A binder for the DUF4625 domain-containing protein of Flavobacterium faces a chemical problem: the site's strands and loops mix acidic and polar side chains with hydrophobic ones. The binder must cover the oily groups while leaving the polar ones with partners or water.

Target sequence: MKKIVLFLAVAVFAGCSSSDDAAKVELYLTSDGAQRPFFAETTQDVNADGENAILVYADRTGEQLNFDVVVGATGDNVVEHVEFIPNVSEGTVYQINDVFYSNVSVNSDTRLKGVFSGNLSDGTVEKYIECTFDVKKNASN

Starting binder, a 71-residue minibinder: MAEVYALTYFEFRKRFKDALYYRLAKIEYDEENGRVFAVIEYKTKNGEYRVFTLYRLKNGKLSVEKEEVVQ

In silico complex, binder last:
């Protein structure tokens, strides 16, 4: 009995690029000089401040990035509660504790687009991050 | 698993607003019984705490079934 594990074939084939929805990377995070794609999902719920928000959770092997934006909010400084977990098995959470930049350019019924950058901290160590995102909101049911 | 992790982070932040920093030290998801066990270590102005929470996961939402906070 053979099991063939093909987990390293991440080459993006543009053969179906006419629709290209499934092949598009919707979120990029840069930390420690390395830009990398994350798989992002959204849900709408009350955030930590009691606001109705689009909660974004994004992941890639062993890492997670979370943030939220109040429904409909656009412009500067509207990305909130940014949390980065660079090693989910270790579990340390880096969060905003100082000057932080964000801008949301699209916040419609179906799409959330923007950027953020700044230092995150775990209380001792700071990590500078940059993020660009252009994510589809989950369909309402 | 990313959704279960995210829900745990979101629920912690709603309920522990005095936490300045935190770490998810342990998470176990019992998918068959719809339960999530989480251990979070967190710091406040008044000291450091550990919280042990057993959540019930139903319809994409966590609710607290049991919880113990230890300083």
């Amino acid at each position: 009995m053979k099991k063939i594990v093909l987990f390293l074939a991440v080459a993006v084939f543009a053969g179906c690029s006419s629709s290209d929805d499934a092949a598009k990377v919707e979120l990029y995070l840069t930390s420690d000089g390395a830009q990398r794609p994350f798989f992002a999902e959204t849900t709408q719920d009350v955030n930590a401040d009691g606001e109705n928000a689009i909660l974004v959770y994004a992941d890639r092997t062993g890492e997670q990035l979370n943030f939220d934006v109040v429904v409909g909010a656009t412009g500067d400084n509207v990305v909130e509660h940014v949390e980065f977990i660079p090693n989910v098995s270790e579990g340390t959470v880096y969060q905003i504790n100082d000057v932080f930049y964000s801008n949301v350019s699209v916040n419609s019924d179906t799409r959330l687009k923007g950027v953020f950058s700044g230092n995150l901290s775990d209380g001792t160590v700071e990590k500078y991050i940059e993020c660009t995102f252009d994510v589809k909101k989950n369909a309402s049911n | 698993m990313a959704e279960v992790y995210a829900l745990t982070y979101f629920e912690f932040r709603k309920r522990f607003k005095d936490a300045l920093y935190y770490r998810l030290a342990k998470i176990e998801y019992d998918e068959e019984n719809g339960r999530v066990f989480a251990v979070i270590e967190y710091k406040t102005k008044n000291g450091e705490y550990r919280v042990f929470t057993l959540y019930r996961l139903k319809n994409g939402k966590l609710s607290v079934e049991k919880e113990e906070v230890v300083q």

All structures and outcomes here are computed, and none was measured. Every mutation is in the binder, and each mutant is made from and compared with the current lead, initially the starting design.

## Ala6 to Arg

Q: Ala6, in the binder's first helix, rests on target Tyr57. True or false: alanine 6 to arginine would boost predicted affinity.

A: False; predicted affinity falls sharply. Arg6 still touches Tyr57, but binder Glu3, Lys14 and Arg23 each lose a contact. A flexible, charged chain probably suits this aromatic surface poorly.

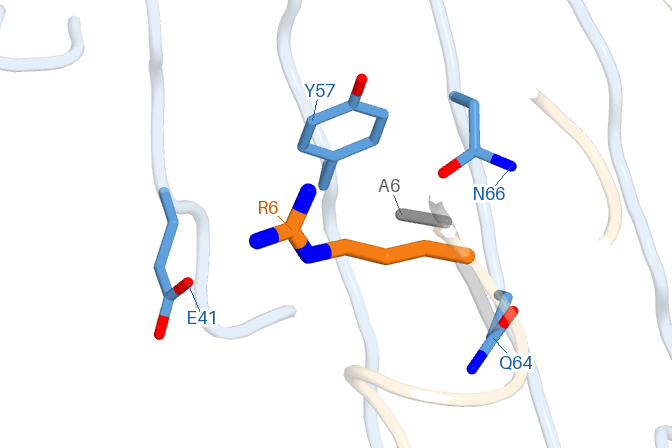
Alanine 6 to arginine near target Tyr57, with the old side chain gray, the new one orange and target residues blue. Here and below, any dashes link polar atoms that lie close in one sampled model; the text goes by what most predictions agree on, which may be fewer bonds.

## Glu3 to Asp

Q: Helix residue Glu3 lies against target Tyr57. Does the glutamate 3 to aspartate mutant hold on more tightly?

A: Seemingly not; its modelled grip loosens greatly. Asp3 keeps Tyr57 and hydrogen-bonds to target Gln64, but the binder shifts and its Ala2 loses both contacts. The shorter chain puts its charge near target Asp59, which probably repels it.

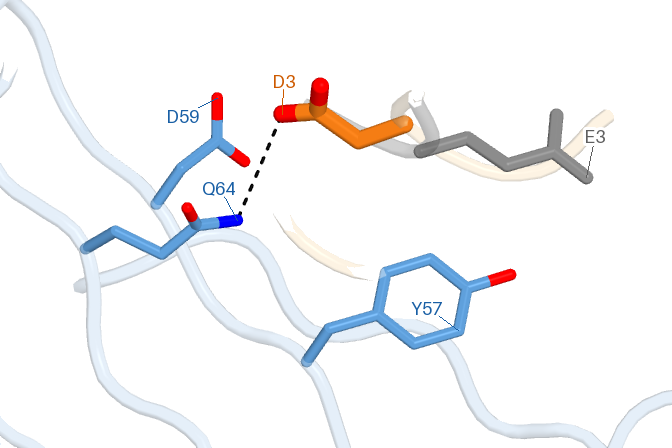
Glutamate 3 to aspartate, with target Tyr57, Asp59 and Gln64.

## Arg13 to Met

Q: Helix residue Arg13 touches target His81 and forms a salt bridge with Glu83. True or false: with arginine 13 to methionine, the binder is predicted to fall behind the current lead.

A: True, it is expected to bind far less well. No reliable placement emerges. Methionine is long but uncharged, so losing the salt bridge is the likely cause.

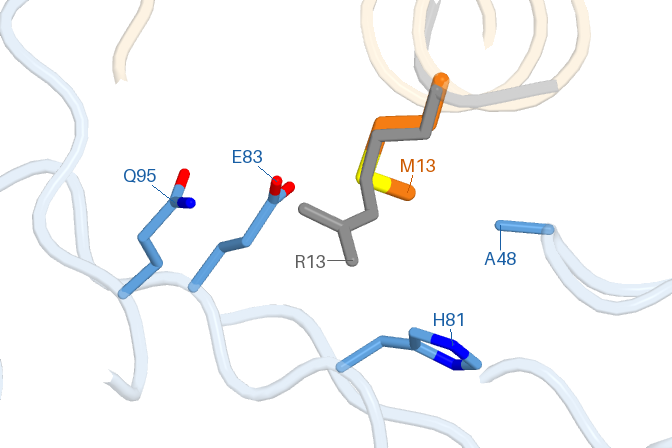
Arginine 13 to methionine, overlaid on the earlier pose near target His81 and Glu83.

## Ala2 to Phe

Q: At the helix's start, Ala2 touches target Asp59, and its backbone hydrogen-bonds to Gln64. Does alanine 2 to phenylalanine do anything to binding?

A: Yes, it greatly weakens predicted binding, and the arrangement becomes uncertain. A bulky ring may not fit this close, polar approach.

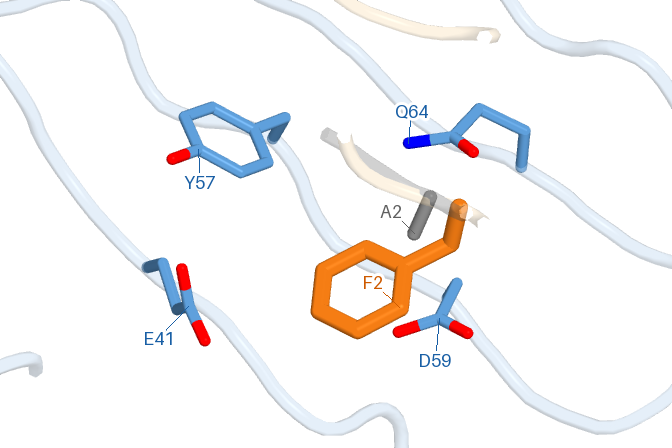
Alanine 2 to phenylalanine, with target Tyr57, Asp59 and Gln64.

## Lys17 to Phe

Q: Lys17, in a binder loop, only grazes target Ala48. Would the lysine 17 to phenylalanine mutant be preferred over the current lead?

A: No, the lead is predicted to bind better. Phe17 finds no lasting partner, and binder Arg23 stops leaning on target Glu90. Lysine's positive charge may help near this acidic target.

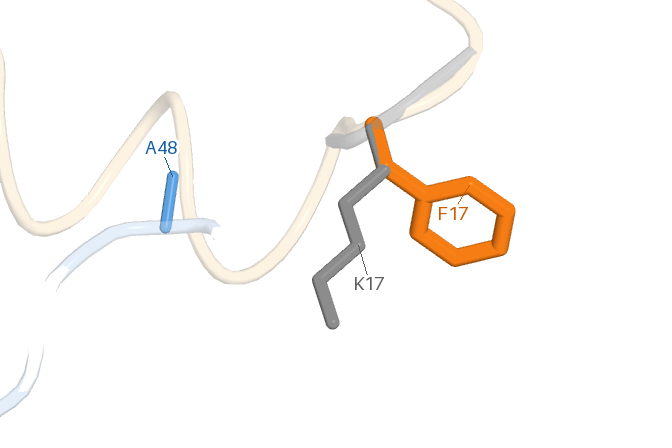
Lysine 17 to phenylalanine beside target Ala48.

## Ala6 to Phe

Q: Ala6 touches only target Tyr57. Judge the alanine 6 to phenylalanine mutant: does predicted binding drop?

A: No, it climbs, and this mutant becomes the current lead. Phe6 spans target Leu55, Tyr57 and Asn66, its flat ring probably covering surface that alanine left open. Binder Arg13 and Tyr22 gain hydrogen bonds to target Gln95, though Arg13 and Arg23 each lose a packing contact.

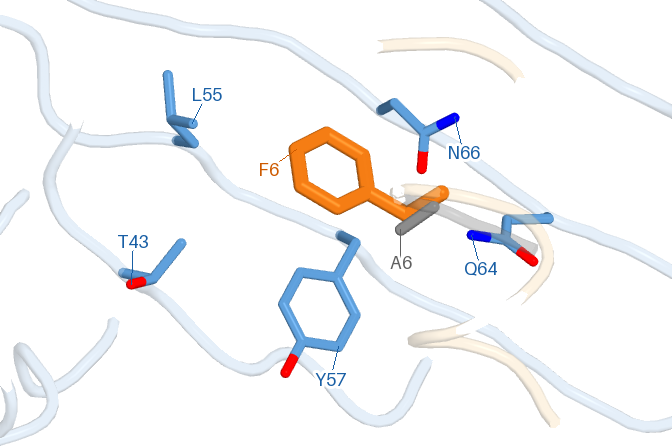
Alanine 6 to phenylalanine among target Leu55, Tyr57 and Asn66.

## Glu3 to Ala

Q: Glu3 rests on target Tyr57. True or false: glutamate 3 to alanine would raise predicted affinity.

A: False; it drops steeply, and the model cannot settle on a docking position. Together with the aspartate result, this suggests that glutamate's length matters for lying along the tyrosine ring.

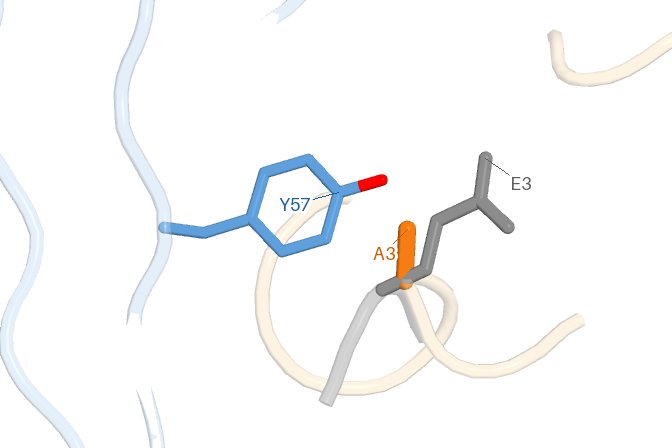
Glutamate 3 to alanine, superimposed on the earlier pose by target Tyr57.

## Tyr21 to Asn

Q: In the binder's first strand, Tyr21 hydrogen-bonds to target Asn97 and lies over Asp122 and Gly123. Does the tyrosine 21 to asparagine mutant grip more tightly?

A: Seemingly not; its predicted hold loosens. Asn21 still touches Asp122 and Gly123 but is probably too short to reach Asn97. That hydrogen bond disappears, as does the one from binder Tyr22 to target Gln95.

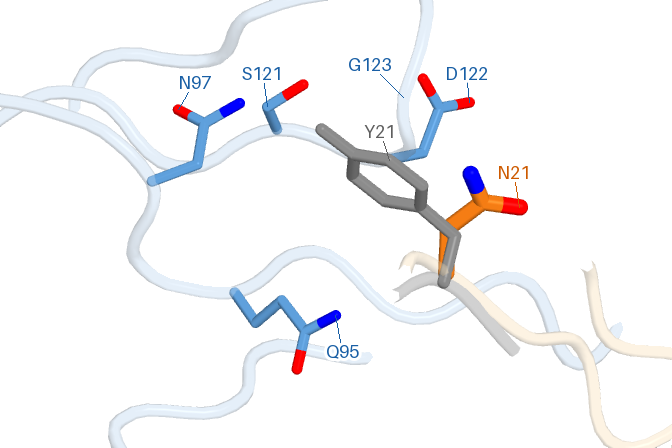
Tyrosine 21 to asparagine, with target Asn97, Asp122 and Gly123.

## Phe6 to Leu

Q: Phe6 covers target Leu55, Tyr57 and Asn66. True or false: with phenylalanine 6 to leucine, the binder no longer matches the current lead.

A: True, its predicted binding is far poorer, with no dependable pose. Hydrophobicity alone seems insufficient, since leucine lacks the ring's broad face.

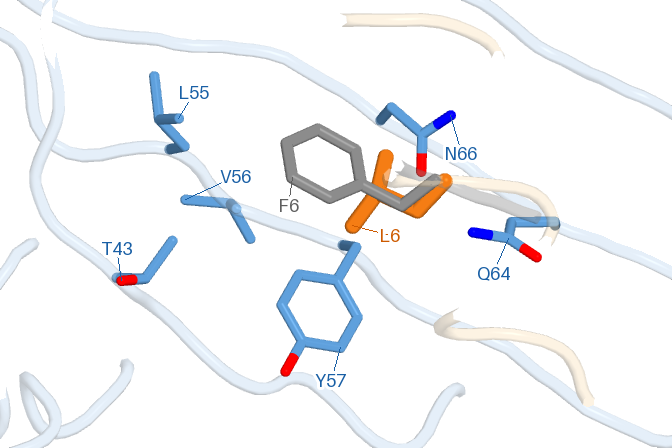
Phenylalanine 6 to leucine, laid onto the earlier pose near target Leu55, Tyr57 and Asn66.

## Tyr9 to Leu

Q: Helix residue Tyr9 sits against target Ile85 and Val93. Does tyrosine 9 to leucine affect binding at all?

A: Yes, it strengthens predicted binding, and the mutation is carried forward. Leu9 touches target Glu83 and Val93. Binder Arg13 and Tyr22 now also press on Glu83, and Tyr5 on target Gln64, although Arg13 loses its bond to Gln95. The smaller side chain may let the helix settle closer.

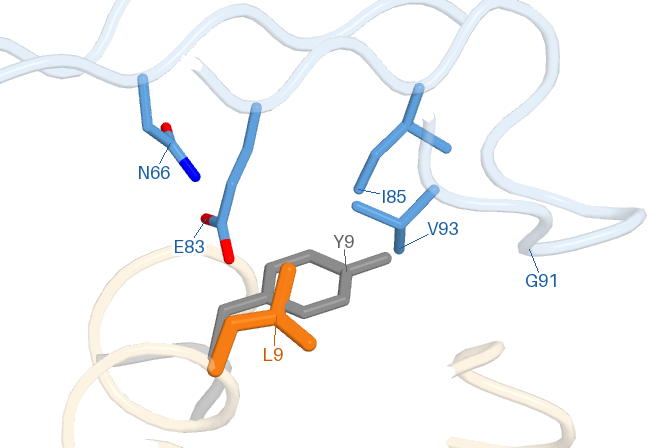
Tyrosine 9 to leucine, with target Glu83, Ile85 and Val93.

## Leu24 to Thr

Q: Strand residue Leu24 makes a backbone-to-backbone hydrogen bond with target Gly91. Would the leucine 24 to threonine mutant be preferred?

A: No, the current lead is predicted to bind much better. The hydrogen bond survives, so the contacts do not explain the loss. Leucine may support the binder's own fold.

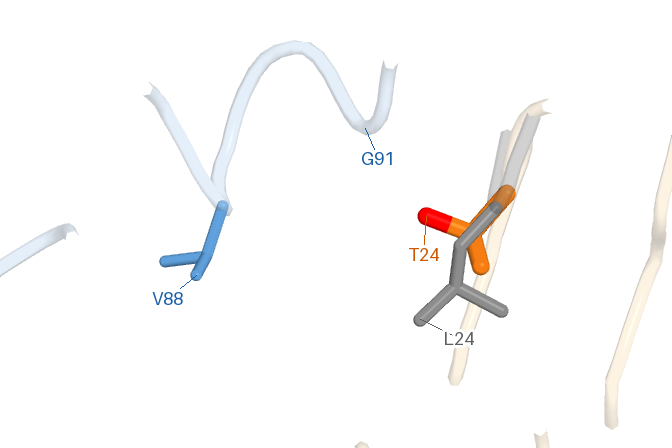
Leucine 24 to threonine near target Val88 and Gly91.

## Tyr22 to His

Q: Strand residue Tyr22 rests on target Glu83, Val93 and Gln95, hydrogen-bonding to the two polar ones. Judge the tyrosine 22 to histidine mutant: does predicted binding drop?

A: Yes, it drops heavily, and the binder's placement becomes doubtful. Histidine's smaller ring probably cannot reproduce both the packing and the reach of tyrosine's hydroxyl.

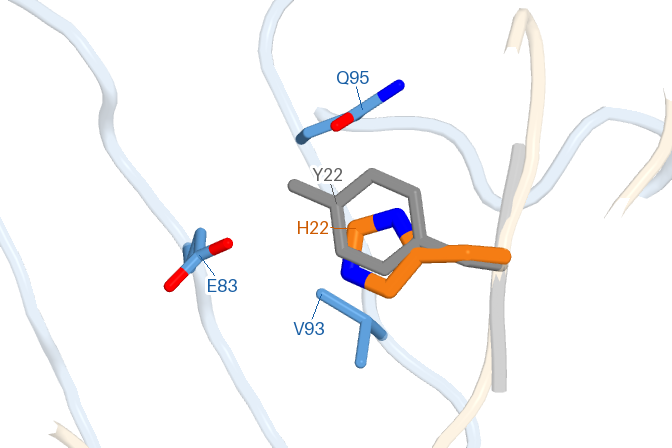
Tyrosine 22 to histidine, overlaid on the earlier pose with target Glu83, Val93 and Gln95.

## Lys17 to Glu

Q: Lys17 just brushes target Ala48. True or false: lysine 17 to glutamate would boost predicted affinity.

A: False; it falls a long way, and no trustworthy complex emerges. So light a contact cannot explain this. Charge might, since reversing it costs more here than removing it did with phenylalanine.

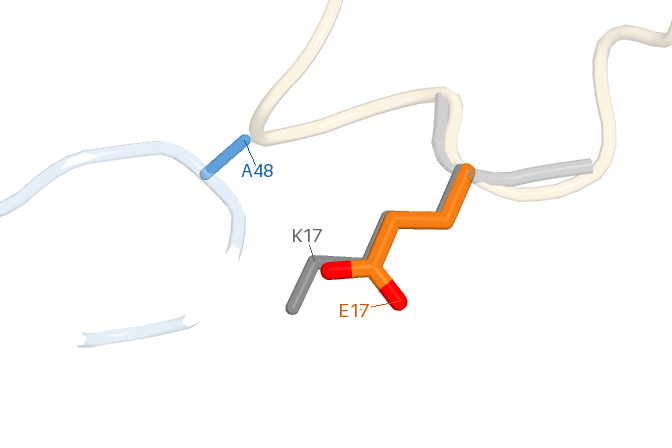
Lysine 17 to glutamate, placed on the earlier pose beside target Ala48.

## Phe6 to Val

Q: Phe6 bridges target Leu55, Tyr57 and Asn66. Does the phenylalanine 6 to valine mutant hold the target more tightly?

A: Seemingly not; its computed grip is much looser. Val6 keeps Tyr57 and Asn66 but misses Leu55, while binder Phe10 picks up target Val46. Valine probably covers too little of the patch, and its branching also suits helices poorly.

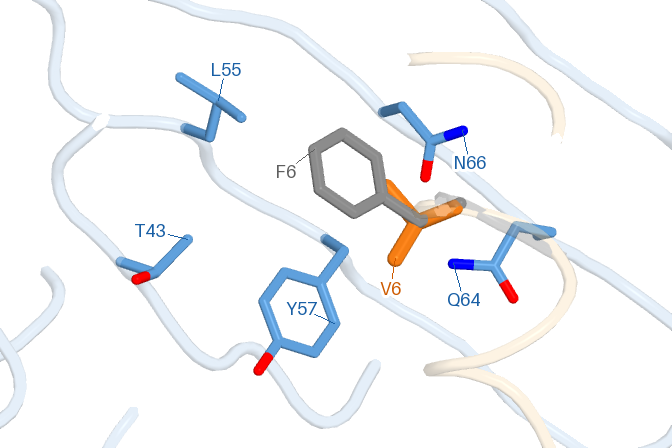
Phenylalanine 6 to valine, with target Leu55, Tyr57 and Asn66.

## Phe6 to Trp

Q: Phe6 again starts on target Leu55, Tyr57 and Asn66. True or false: with phenylalanine 6 to tryptophan, predicted binding falls below the current lead's.

A: True, it is expected to bind less well, though the loss is milder than with leucine or valine. Trp6 keeps all three partners and adds target Thr43, and binder Phe10 reaches target Val46. The added contacts do not explain the decline; the double ring may be somewhat oversized.

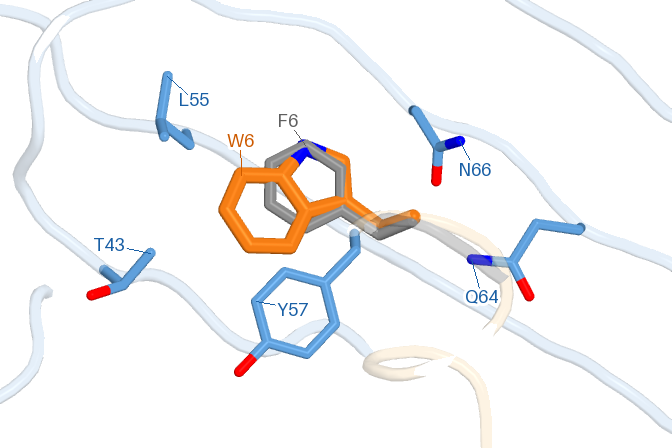
Phenylalanine 6 to tryptophan near target Thr43, Leu55, Tyr57 and Asn66, with the old binder laid onto the new pose.

## Tyr5 to Leu

Q: Helix residue Tyr5 leans on target Gln64 and Val88. Does tyrosine 5 to leucine make any difference to binding?

A: Yes, predicted binding strengthens, and this mutant takes over as the current lead. Leu5 keeps both partners, and binder Arg13 now rests on target His81. The contacts offer little explanation, though leucine may fit more easily and favors helices.

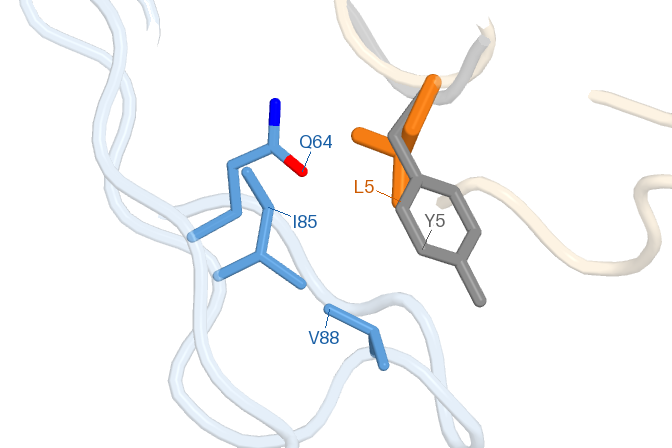
Tyrosine 5 to leucine, with target Gln64, Ile85 and Val88.

## Arg13 to Val

Q: Arg13 lies on target His81 and pairs its charge with Glu83. Would the arginine 13 to valine mutant be preferred over the current lead?

A: No, the lead is predicted to bind far better, and the mutant cannot be placed reliably. Like methionine, valine cannot form the salt bridge, which is probably the shared cause.

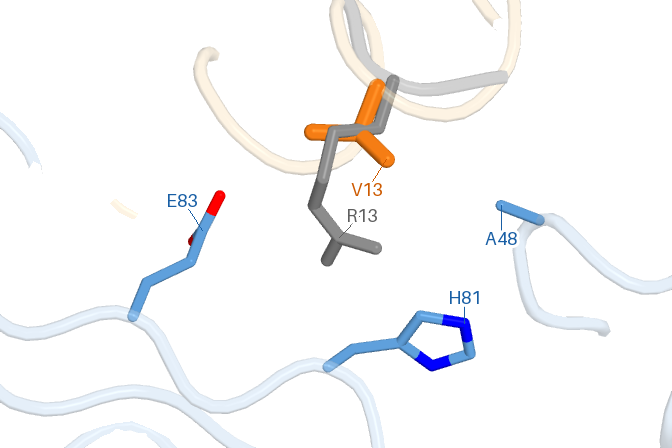
Arginine 13 to valine, superimposed on the earlier pose near target His81 and Glu83.

## What the target wants

The best design carries alanine 6 to phenylalanine, tyrosine 9 to leucine and tyrosine 5 to leucine. It is predicted to bind far better than the start, with a confidently modelled interface.

Final sequence: MAEVLFLTLFEFRKRFKDALYYRLAKIEYDEENGRVFAVIEYKTKNGEYRVFTLYRLKNGKLSVEKEEVVQ

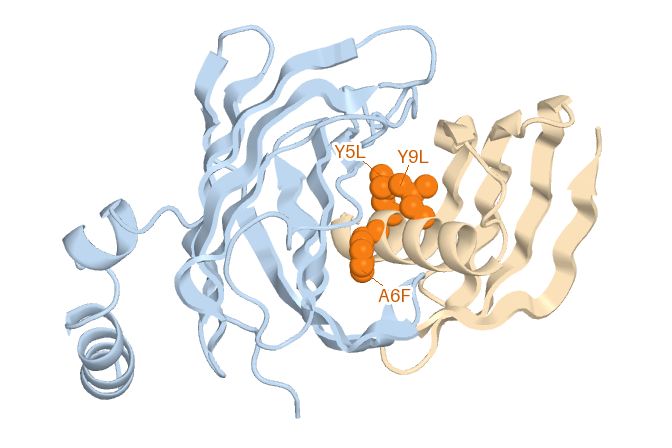
The final complex, with the target pale blue, the binder pale orange and side chains changed from the start as orange spheres.

Along the binder's helix, the predictions favor phenylalanine at position 6, over target Leu55, Tyr57 and Asn66, with leucine at 5 against target Gln64 and Val88 and at 9 against Glu83 and Ile85. They also favor a small Ala2, a full-length Glu3 on target Tyr57, and Arg13 paired with target Glu83. In the following loop and strand, they favor Lys17, Leu24, and tyrosines at 21 and 22 to reach target Asn97, Glu83 and Gln95. Binder Phe10, Lys14, Leu20, Arg23 and Lys61 also make contacts but remain untested.

The predictions argue against bulk at position 2, shorter chains at 3, 21 and 22, threonine at 24, and losing the positive charge at 13 or 17. At position 6, they disfavor arginine, aliphatic side chains and, less strongly, the larger ring of tryptophan.